Editing a nanobody against an Hpt domain-containing protein

The starting design is a 121-residue nanobody set against a largely helical surface of an Hpt domain-containing protein from Lachnospiraceae. All structures and effects described here come from computation, not experiment.

Target sequence: MTEEMKRELEQAGIRTEQALERFMGNEMLLERFLKKFLDDPNYGKLMKAMEEGDPKRAFEAAHTLKGVAGNLSMEPLMDAAGRITEALRKDRWEEAEALKPRIRAVYEETAGALKRIF

Starting design: EVQLVESGGGLVQPGGSLRLSCAASGRLSNALQMGWFRQAPGKGRELVASISAGDGTTYYPDSVEGRFTISRDNAKRMVYLQMNSLRAEDTAVYYCAALILLSELFPTDYWGQGTQVTVSS

This is the structural model for those sequences.
């Protein structure tokens, strides 16, 4: 990865040094997983489950999305997905619904940056 | 399940050499990366070498580059760390680690128990 690509990832909230440590210094491997994130279905599953009023599927998607974002050090997305996960864990559906605009904005920023870079 | 067992640690004088071995067992077909970390007392754990399970590309931080060499033997399921020109600051517990792909986007790290390396006069 170029220094320009790393700077753009950092501007999108992806902590590249932390992620690289998790991938044992292998930048090509990190890049591979960042590209694969664009095909991750869990954001779409979360939005669909919330539209359909299905708290169980919404929880599963949010929890998985949090894990995927955490593995890639996508801190804003990990935090947004985590907040929805905790709201759903507590059966606070209205709280989870109120968090949708935040996760949409964060997801679009993160995915948008990846699309521009890759 | 993946298990990693390190060996080869010990006491060595400055300038000396040691070869660490890591015996890996279990499901390794989905391994992505293997490596060695070290942790000195009171410090965080740091990467010292890694090798790609795919094409064998290696990585070394500046602190050990030119002195340490990672290699592996897939037939024997072994990963090695050759440490040359050892210095007092290389004193640490050394851990073998593996990054295994368990599901599409969930790489999972596995760790050995560690082996002590002490570099002292």
């Amino acid at each position: 990865m170029t220094e320009e690509m790393k700077r753009e990832l950092e501007q999108a909230g992806i902590r590249t040094e932390q992620a690289l440590e998790r991938f044992m210094g292998n930048e090509m491997l990190l890049e591979r997983f960042l590209k694969k994130f664009l095909d991750d279905p869990n954001y779409g599953k979360l939005m669909k489950a919330m539209e359909e009023g299905d708290p169980k599927r919404a929880f599963e998607a949010a929890h998985t999305l949090k894990g995927v974002a955490g593995n890639l050090s996508m801190e804003p997305l990990m935090d947004a997905a985590g907040r929805i996960t905790e709201a759903l864990r507590k059966d606070r559906w209205e709280e989870a619904e109120a968090l949708k605009p935040r996760i949409r904005a964060v997801y679009e920023e993160t995915a948008g940056a990846l699309k521009r870079i890759f | 399940e993946v298990q990693l067992v390190e060996s080869g640690g010990g006491l060595v004088q400055p300038g000396g050499s040691l070869r660490l071995s890591c015996a890996a067992s279990g499901r390794l077909s989905n391994a992505l990366q293997m490596g060695w970390f070290r942790q000195a007392p009171g410090k965080g754990r740091e990467l010292v070498a890694s090798i790609s399970a795919g094409d064998g590309t290696t990585y070394y931080p500046d602190s050990v580059e030119g002195r340490f060499t990672i290699s592996r033997d897939n037939a024997k399921r072994m990963v090695y760390l050759q440490m040359n020109s050892l210095r007092a600051e290389d004193t640490a517990v050394y851990y073998c680690a593996a990054l295994i792909l368990l599901s599409e986007l969930f790489p999972t790290d596995y760790w050995g128990q560690g082996t002590q390396v002490t570099v002292s006069s």

Residues are numbered sequentially along each chain, not by an antibody scheme. Binder Q33 in CDR1 and framework residues F37, L47 and S50 gather around target M24, which lies in a loop. Binder L32 and the CDR3 residues L99, L101, L105, F106 and P107 cover a helical patch that includes target F23, F33 and V68. Each new design is made from the best design so far.

1. The first design is S52D+F106N. Binder S52 in CDR2 grazes target N26, while binder F106 rests on target T64, G67 and V68. Introduce the pair and what you get is an improvement in predicted binding, so both edits carry forward. Binder D52 and Y59 now hydrogen-bond to target N26, and binder N106 to target N71. These bonds may outweigh the lost aromatic packing, though neither edit can be credited alone.

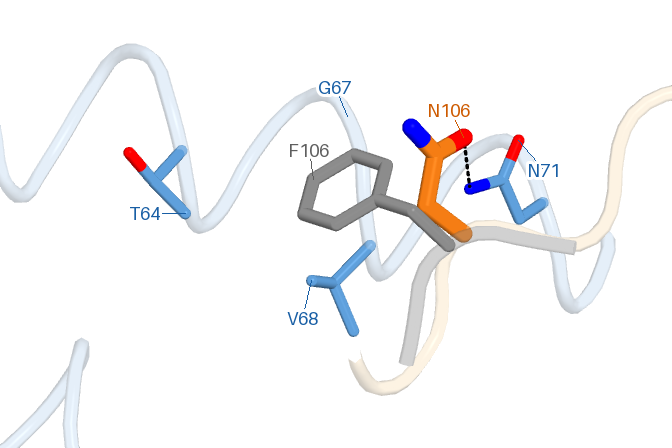
F106N beside target T64, G67, V68 and N71, with the old side chain gray, the new one orange and target residues blue. Each close-up shows one of several predicted models, with close polar atoms joined by dashes; the description keeps to bonds found in a majority of the models.

2. A97F enlarges a residue at the base of CDR3 that only brushes target M24. For the binder carrying it, predicted association is heavily disfavored relative to the best design so far. No reliable pose emerges, but a rigid ring may simply not fit beside the methionine.

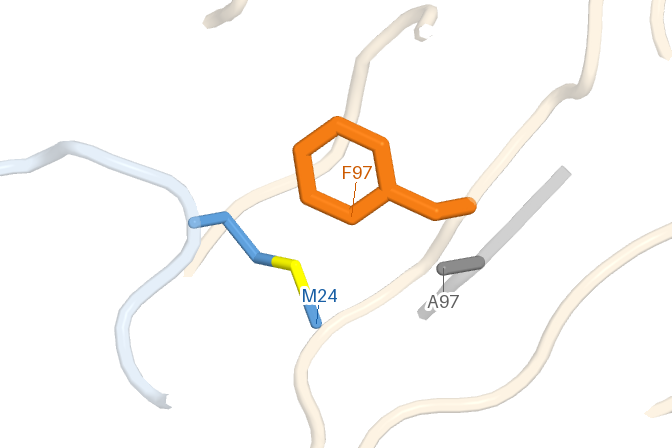
A97F with target M24.

3. Q33H replaces the CDR1 glutamine that lies against target M24 and N26 and hydrogen-bonds to the latter. As far as predicted binding goes, the edit is highly detrimental. Histidine keeps the same partners and the hydrogen bond, so the contacts do not explain the loss.

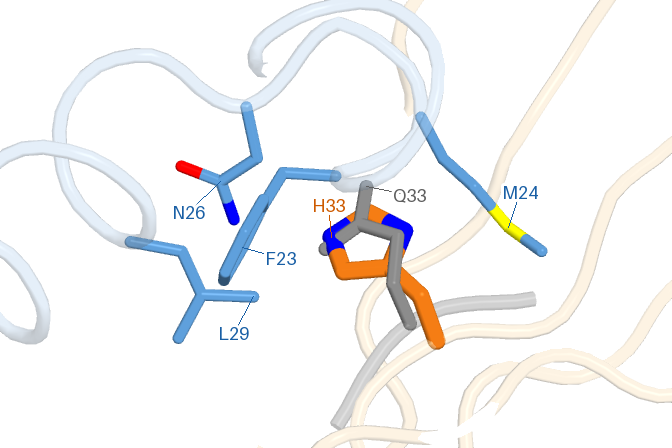
Q33H among target F23, M24, N26 and L29.

4. Q33Y puts tyrosine in place of the same glutamine, next to target M24 and N26. Carrying it, the binder forms a modelled interaction far weaker than that of the best design so far. Its placement is uncertain; the site may be fitted closely to glutamine's slim, flexible shape.

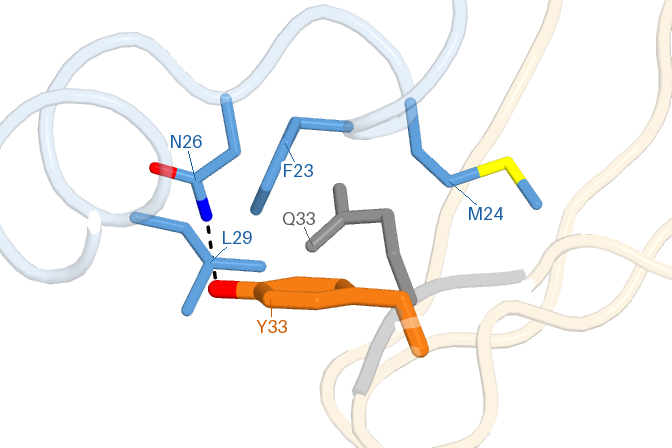
Q33Y among target F23, M24, N26 and L29.

5. A98Y+L99I changes two CDR3 neighbors, the alanine skimming target M24 and the leucine resting on target F23. Introduce them and you get a decline in computed binding. Binder I99 reaches both target residues, while Y98 still hardly meets the methionine. The tyrosine may add bulk for no return, but the contacts show no clear cause.

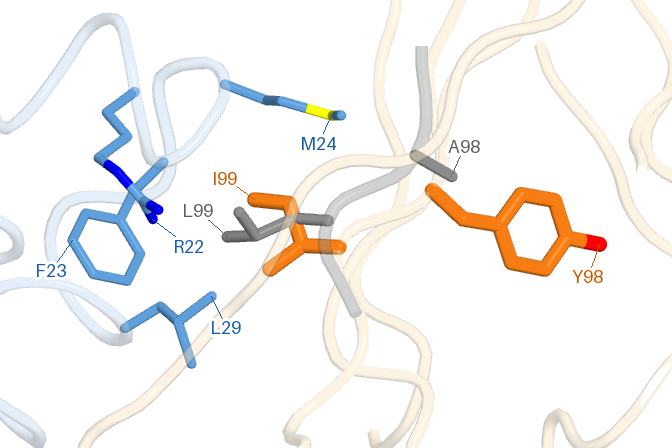
A98Y+L99I near target R22, F23, M24 and L29.

6. L32Y+S50M+Y59N spans CDR1 and CDR2. The leucine touches target L29 and F33, the serine hydrogen-bonds to the backbone of target M24, and the tyrosine lies along target G25 and bonds to N26. For this binder, predicted association is strongly disfavored against the best design so far. There is no dependable pose. Methionine cannot replace serine's hydroxyl bond, though any of the three edits could be responsible.

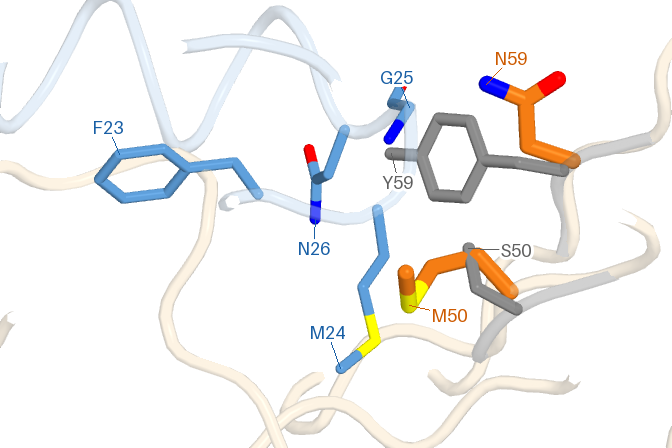
S50M and Y59N laid onto the earlier design's pose, with target F23, M24, G25 and N26.

7. A98I+N106L replaces the CDR3 alanine near target M24 and the asparagine bonded to target N71. For modelled binding, the combination is severely detrimental. The binder shifts: its I98 has no stable partner, its L106 lands on target F33, and its Y59 loses the bond to target N26. Both designs that enlarge binder A98 fare poorly, hinting that this position needs to stay small, although neither isolates it.

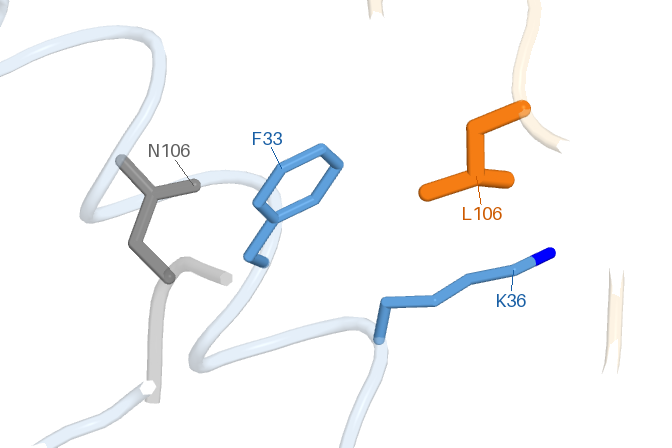
N106L with target F33 and K36, the old binder laid onto the new pose.

8. A97I returns to the CDR3 alanine at the fringe of target M24. Carrying it, the binder forms a predicted interaction that roughly matches that of the best design so far, and the edit is not kept. Isoleucine settles against the methionine, but binder N106 loses its bond to target N71. The gain and loss may cancel.

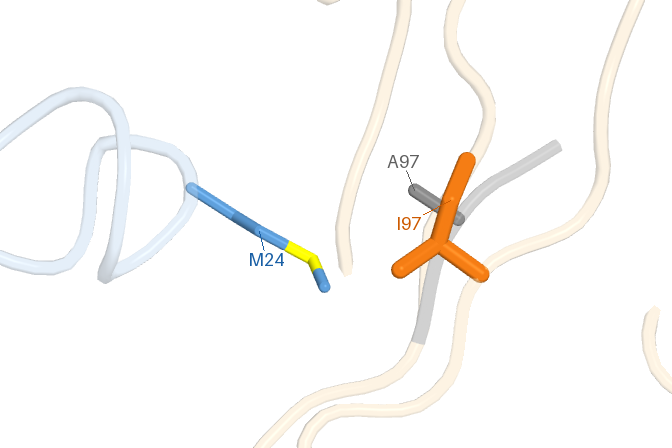
A97I with target M24.

9. P107I replaces the CDR3 proline lying against target F23, F33 and N71. Introduce it and what you get is better predicted binding, so it carries forward. Isoleucine keeps those partners and adds target R22. Its branched hydrocarbon probably covers this partly aromatic patch more fully, enough to offset losing the bond from binder N106 to target N71.

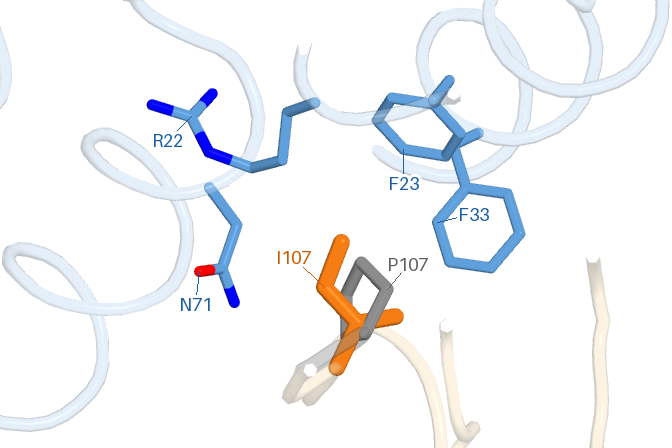
P107I among target R22, F23, F33 and N71.

10. Q33N+G35V shortens the CDR1 glutamine bonded to target N26 and enlarges a glycine that scarcely reaches target M24. For the binder carrying both, computed association is much less favorable than for the best design so far. The pose is unresolved. Asparagine may fall short of its partner, valine may crowd the methionine, or both.

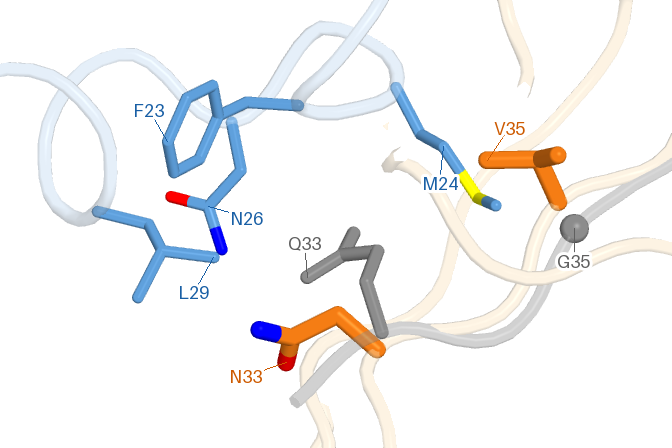
Q33N+G35V laid onto the earlier design's pose, with target F23, M24, N26 and L29.

11. L101M+I107N changes two CDR3 residues that touch target F33, the isoleucine also covering target R22, F23 and N71. As far as predicted binding goes, the pair is detrimental. Binder N107 hydrogen-bonds to target R22 and, through its backbone, N71. However, binder M101 has no lasting contact, and binder L105 leaves target F33 and F37. New polar bonds seem a poor trade for covering these aromatic rings.

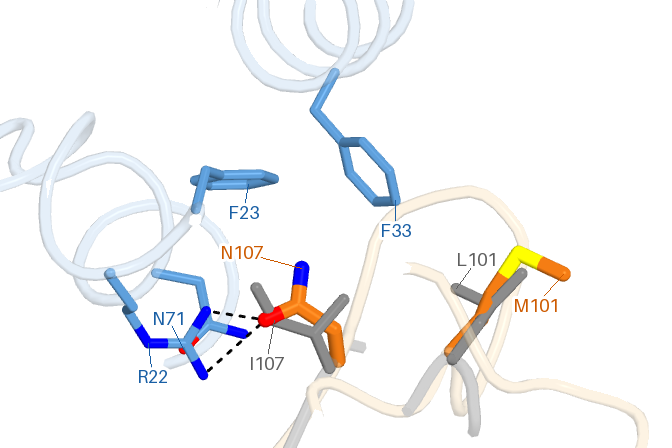
L101M+I107N near target R22, F23, F33 and N71.

12. Q33W+L99Q replaces the CDR1 glutamine on target M24 and N26 and the CDR3 leucine on target F23. Carrying these, the binder is expected to interact far more weakly than the best design so far. No trustworthy pose is found. Tryptophan may fit the glutamine's site badly, and a polar amide is a less natural partner than leucine for a phenyl ring.

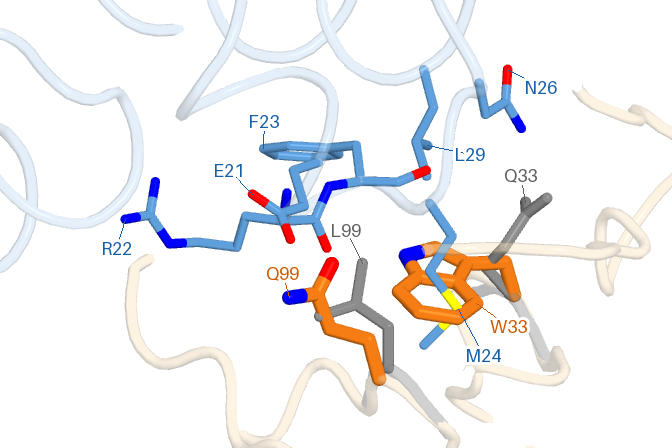
Q33W+L99Q laid onto the earlier design's pose, with target E21, R22, F23, M24, N26 and L29.

13. Q33S+L105F trims that same glutamine and enlarges the CDR3 leucine seated among target F33, K36, F37, D40 and V68. Introduce both and predicted binding declines. Binder F105 keeps those contacts and adds target L72, while binder S33 loses target N26 and only grazes M24. Serine's short reach is the likelier cause, leaving the phenylalanine's own effect unknown.

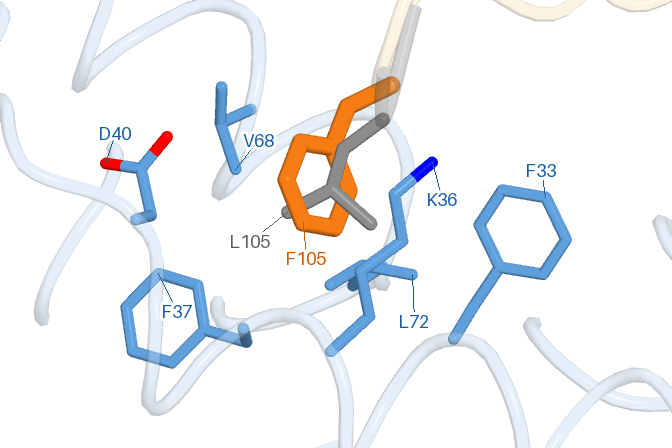
L105F among target F33, K36, F37, D40, V68 and L72.

14. D109T replaces a CDR3 aspartate that has no consistent target contact. For the binder carrying it, predicted association is favored over the best design so far, and the edit is kept. Threonine only just reaches target M24, which hardly explains the gain. Removing a charge near this nonpolar side chain may help.

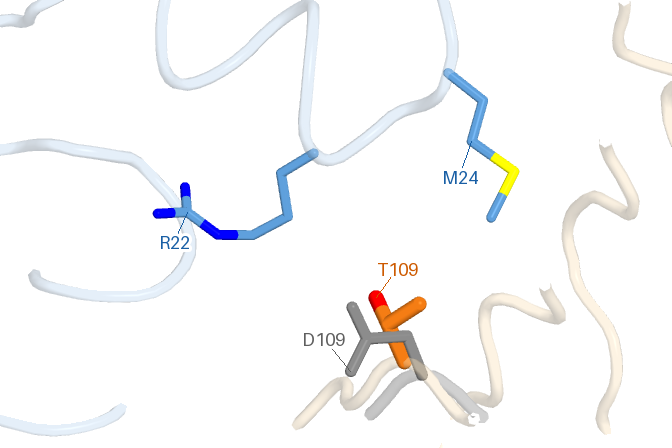
D109T with target R22 and M24.

15. S103R+E104G+N106L reworks the middle of CDR3. The serine has no regular partner, the glutamate makes a backbone hydrogen bond to target K36, and the asparagine now merely brushes target N71. For computed binding, the trio is beneficial, and all three carry forward. Binder R103 hydrogen-bonds to target T64, binder G104 has no steady contact, and binder L106 covers target T64, G67 and V68, as the original phenylalanine did. Arginine's reach and restored nonpolar packing may both contribute. N106L also appears in design 7, so its companions and background seem to matter.

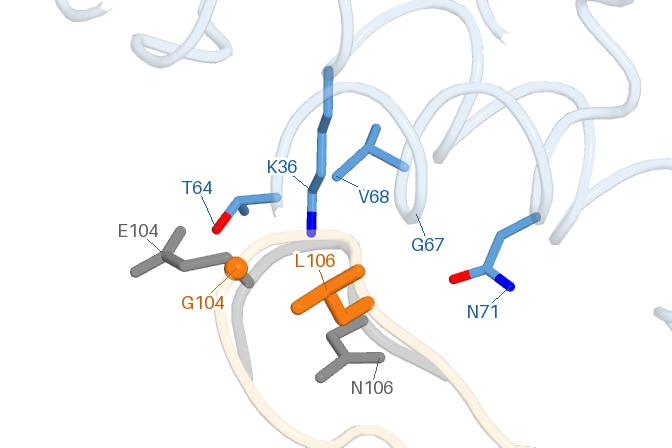
E104G and N106L near target K36, T64, G67, V68 and N71.

16. G35A adds a methyl group to the CDR1 glycine at the edge of target M24. Carrying it, the binder forms a modelled interaction about equal to that of the best design so far, and the edit is not kept. Binder A35 and L99 both now rest on the methionine, suggesting room for a methyl but little to gain from it.

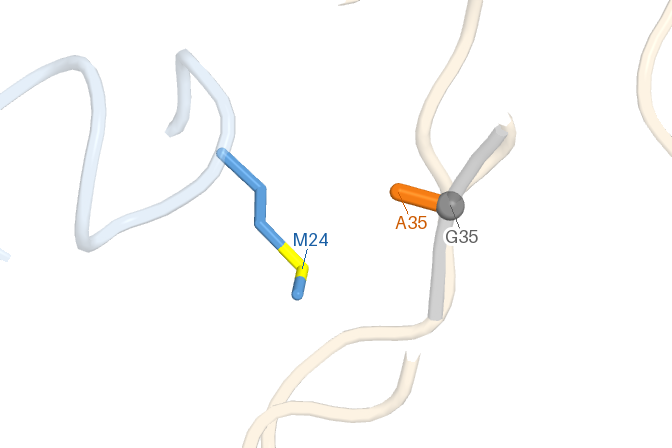
G35A with target M24.

The best design overall is design 15, which differs from the start by S52D+S103R+E104G+F106L+P107I+D109T. It is predicted to bind far better than the starting design, and its interface is modelled with confidence.

Final design: EVQLVESGGGLVQPGGSLRLSCAASGRLSNALQMGWFRQAPGKGRELVASIDAGDGTTYYPDSVEGRFTISRDNAKRMVYLQMNSLRAEDTAVYYCAALILLRGLLITTYWGQGTQVTVSS

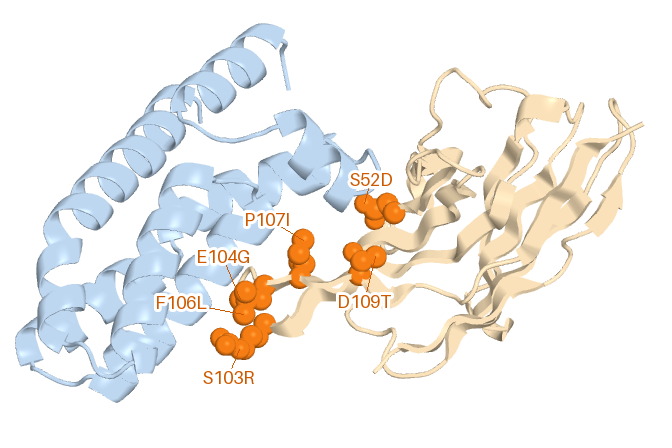
The final complex, with the target pale blue, the binder pale orange and the side chains that differ from the start as orange spheres.

Around the target's M24 loop, the predictions favor a close fit with well-placed polar groups. Binder F37 and L47 supply nonpolar packing, binder S50 bonds to the loop's backbone, and binder Q33, D52 and Y59 bond to target N26. On the target's helices, they favor aliphatic side chains at binder positions 32, 99, 101, 105, 106 and 107, covering target F23, F33 and V68. The favored CDR3 also has an arginine at 103 reaching target T64, introduced together with glycine at 104, and threonine rather than aspartate at 109.

The predictions argue against replacing binder Q33, since every design that does so loses ground. They also discourage aromatic bulk at binder position 97 and, on the evidence of combined edits only, large residues at 98, valine at 35 and polar residues at 99 or 107. Extra contacts alone are not enough: additional packing on target M24 from binder position 35 or 97 leaves predicted binding about where it was.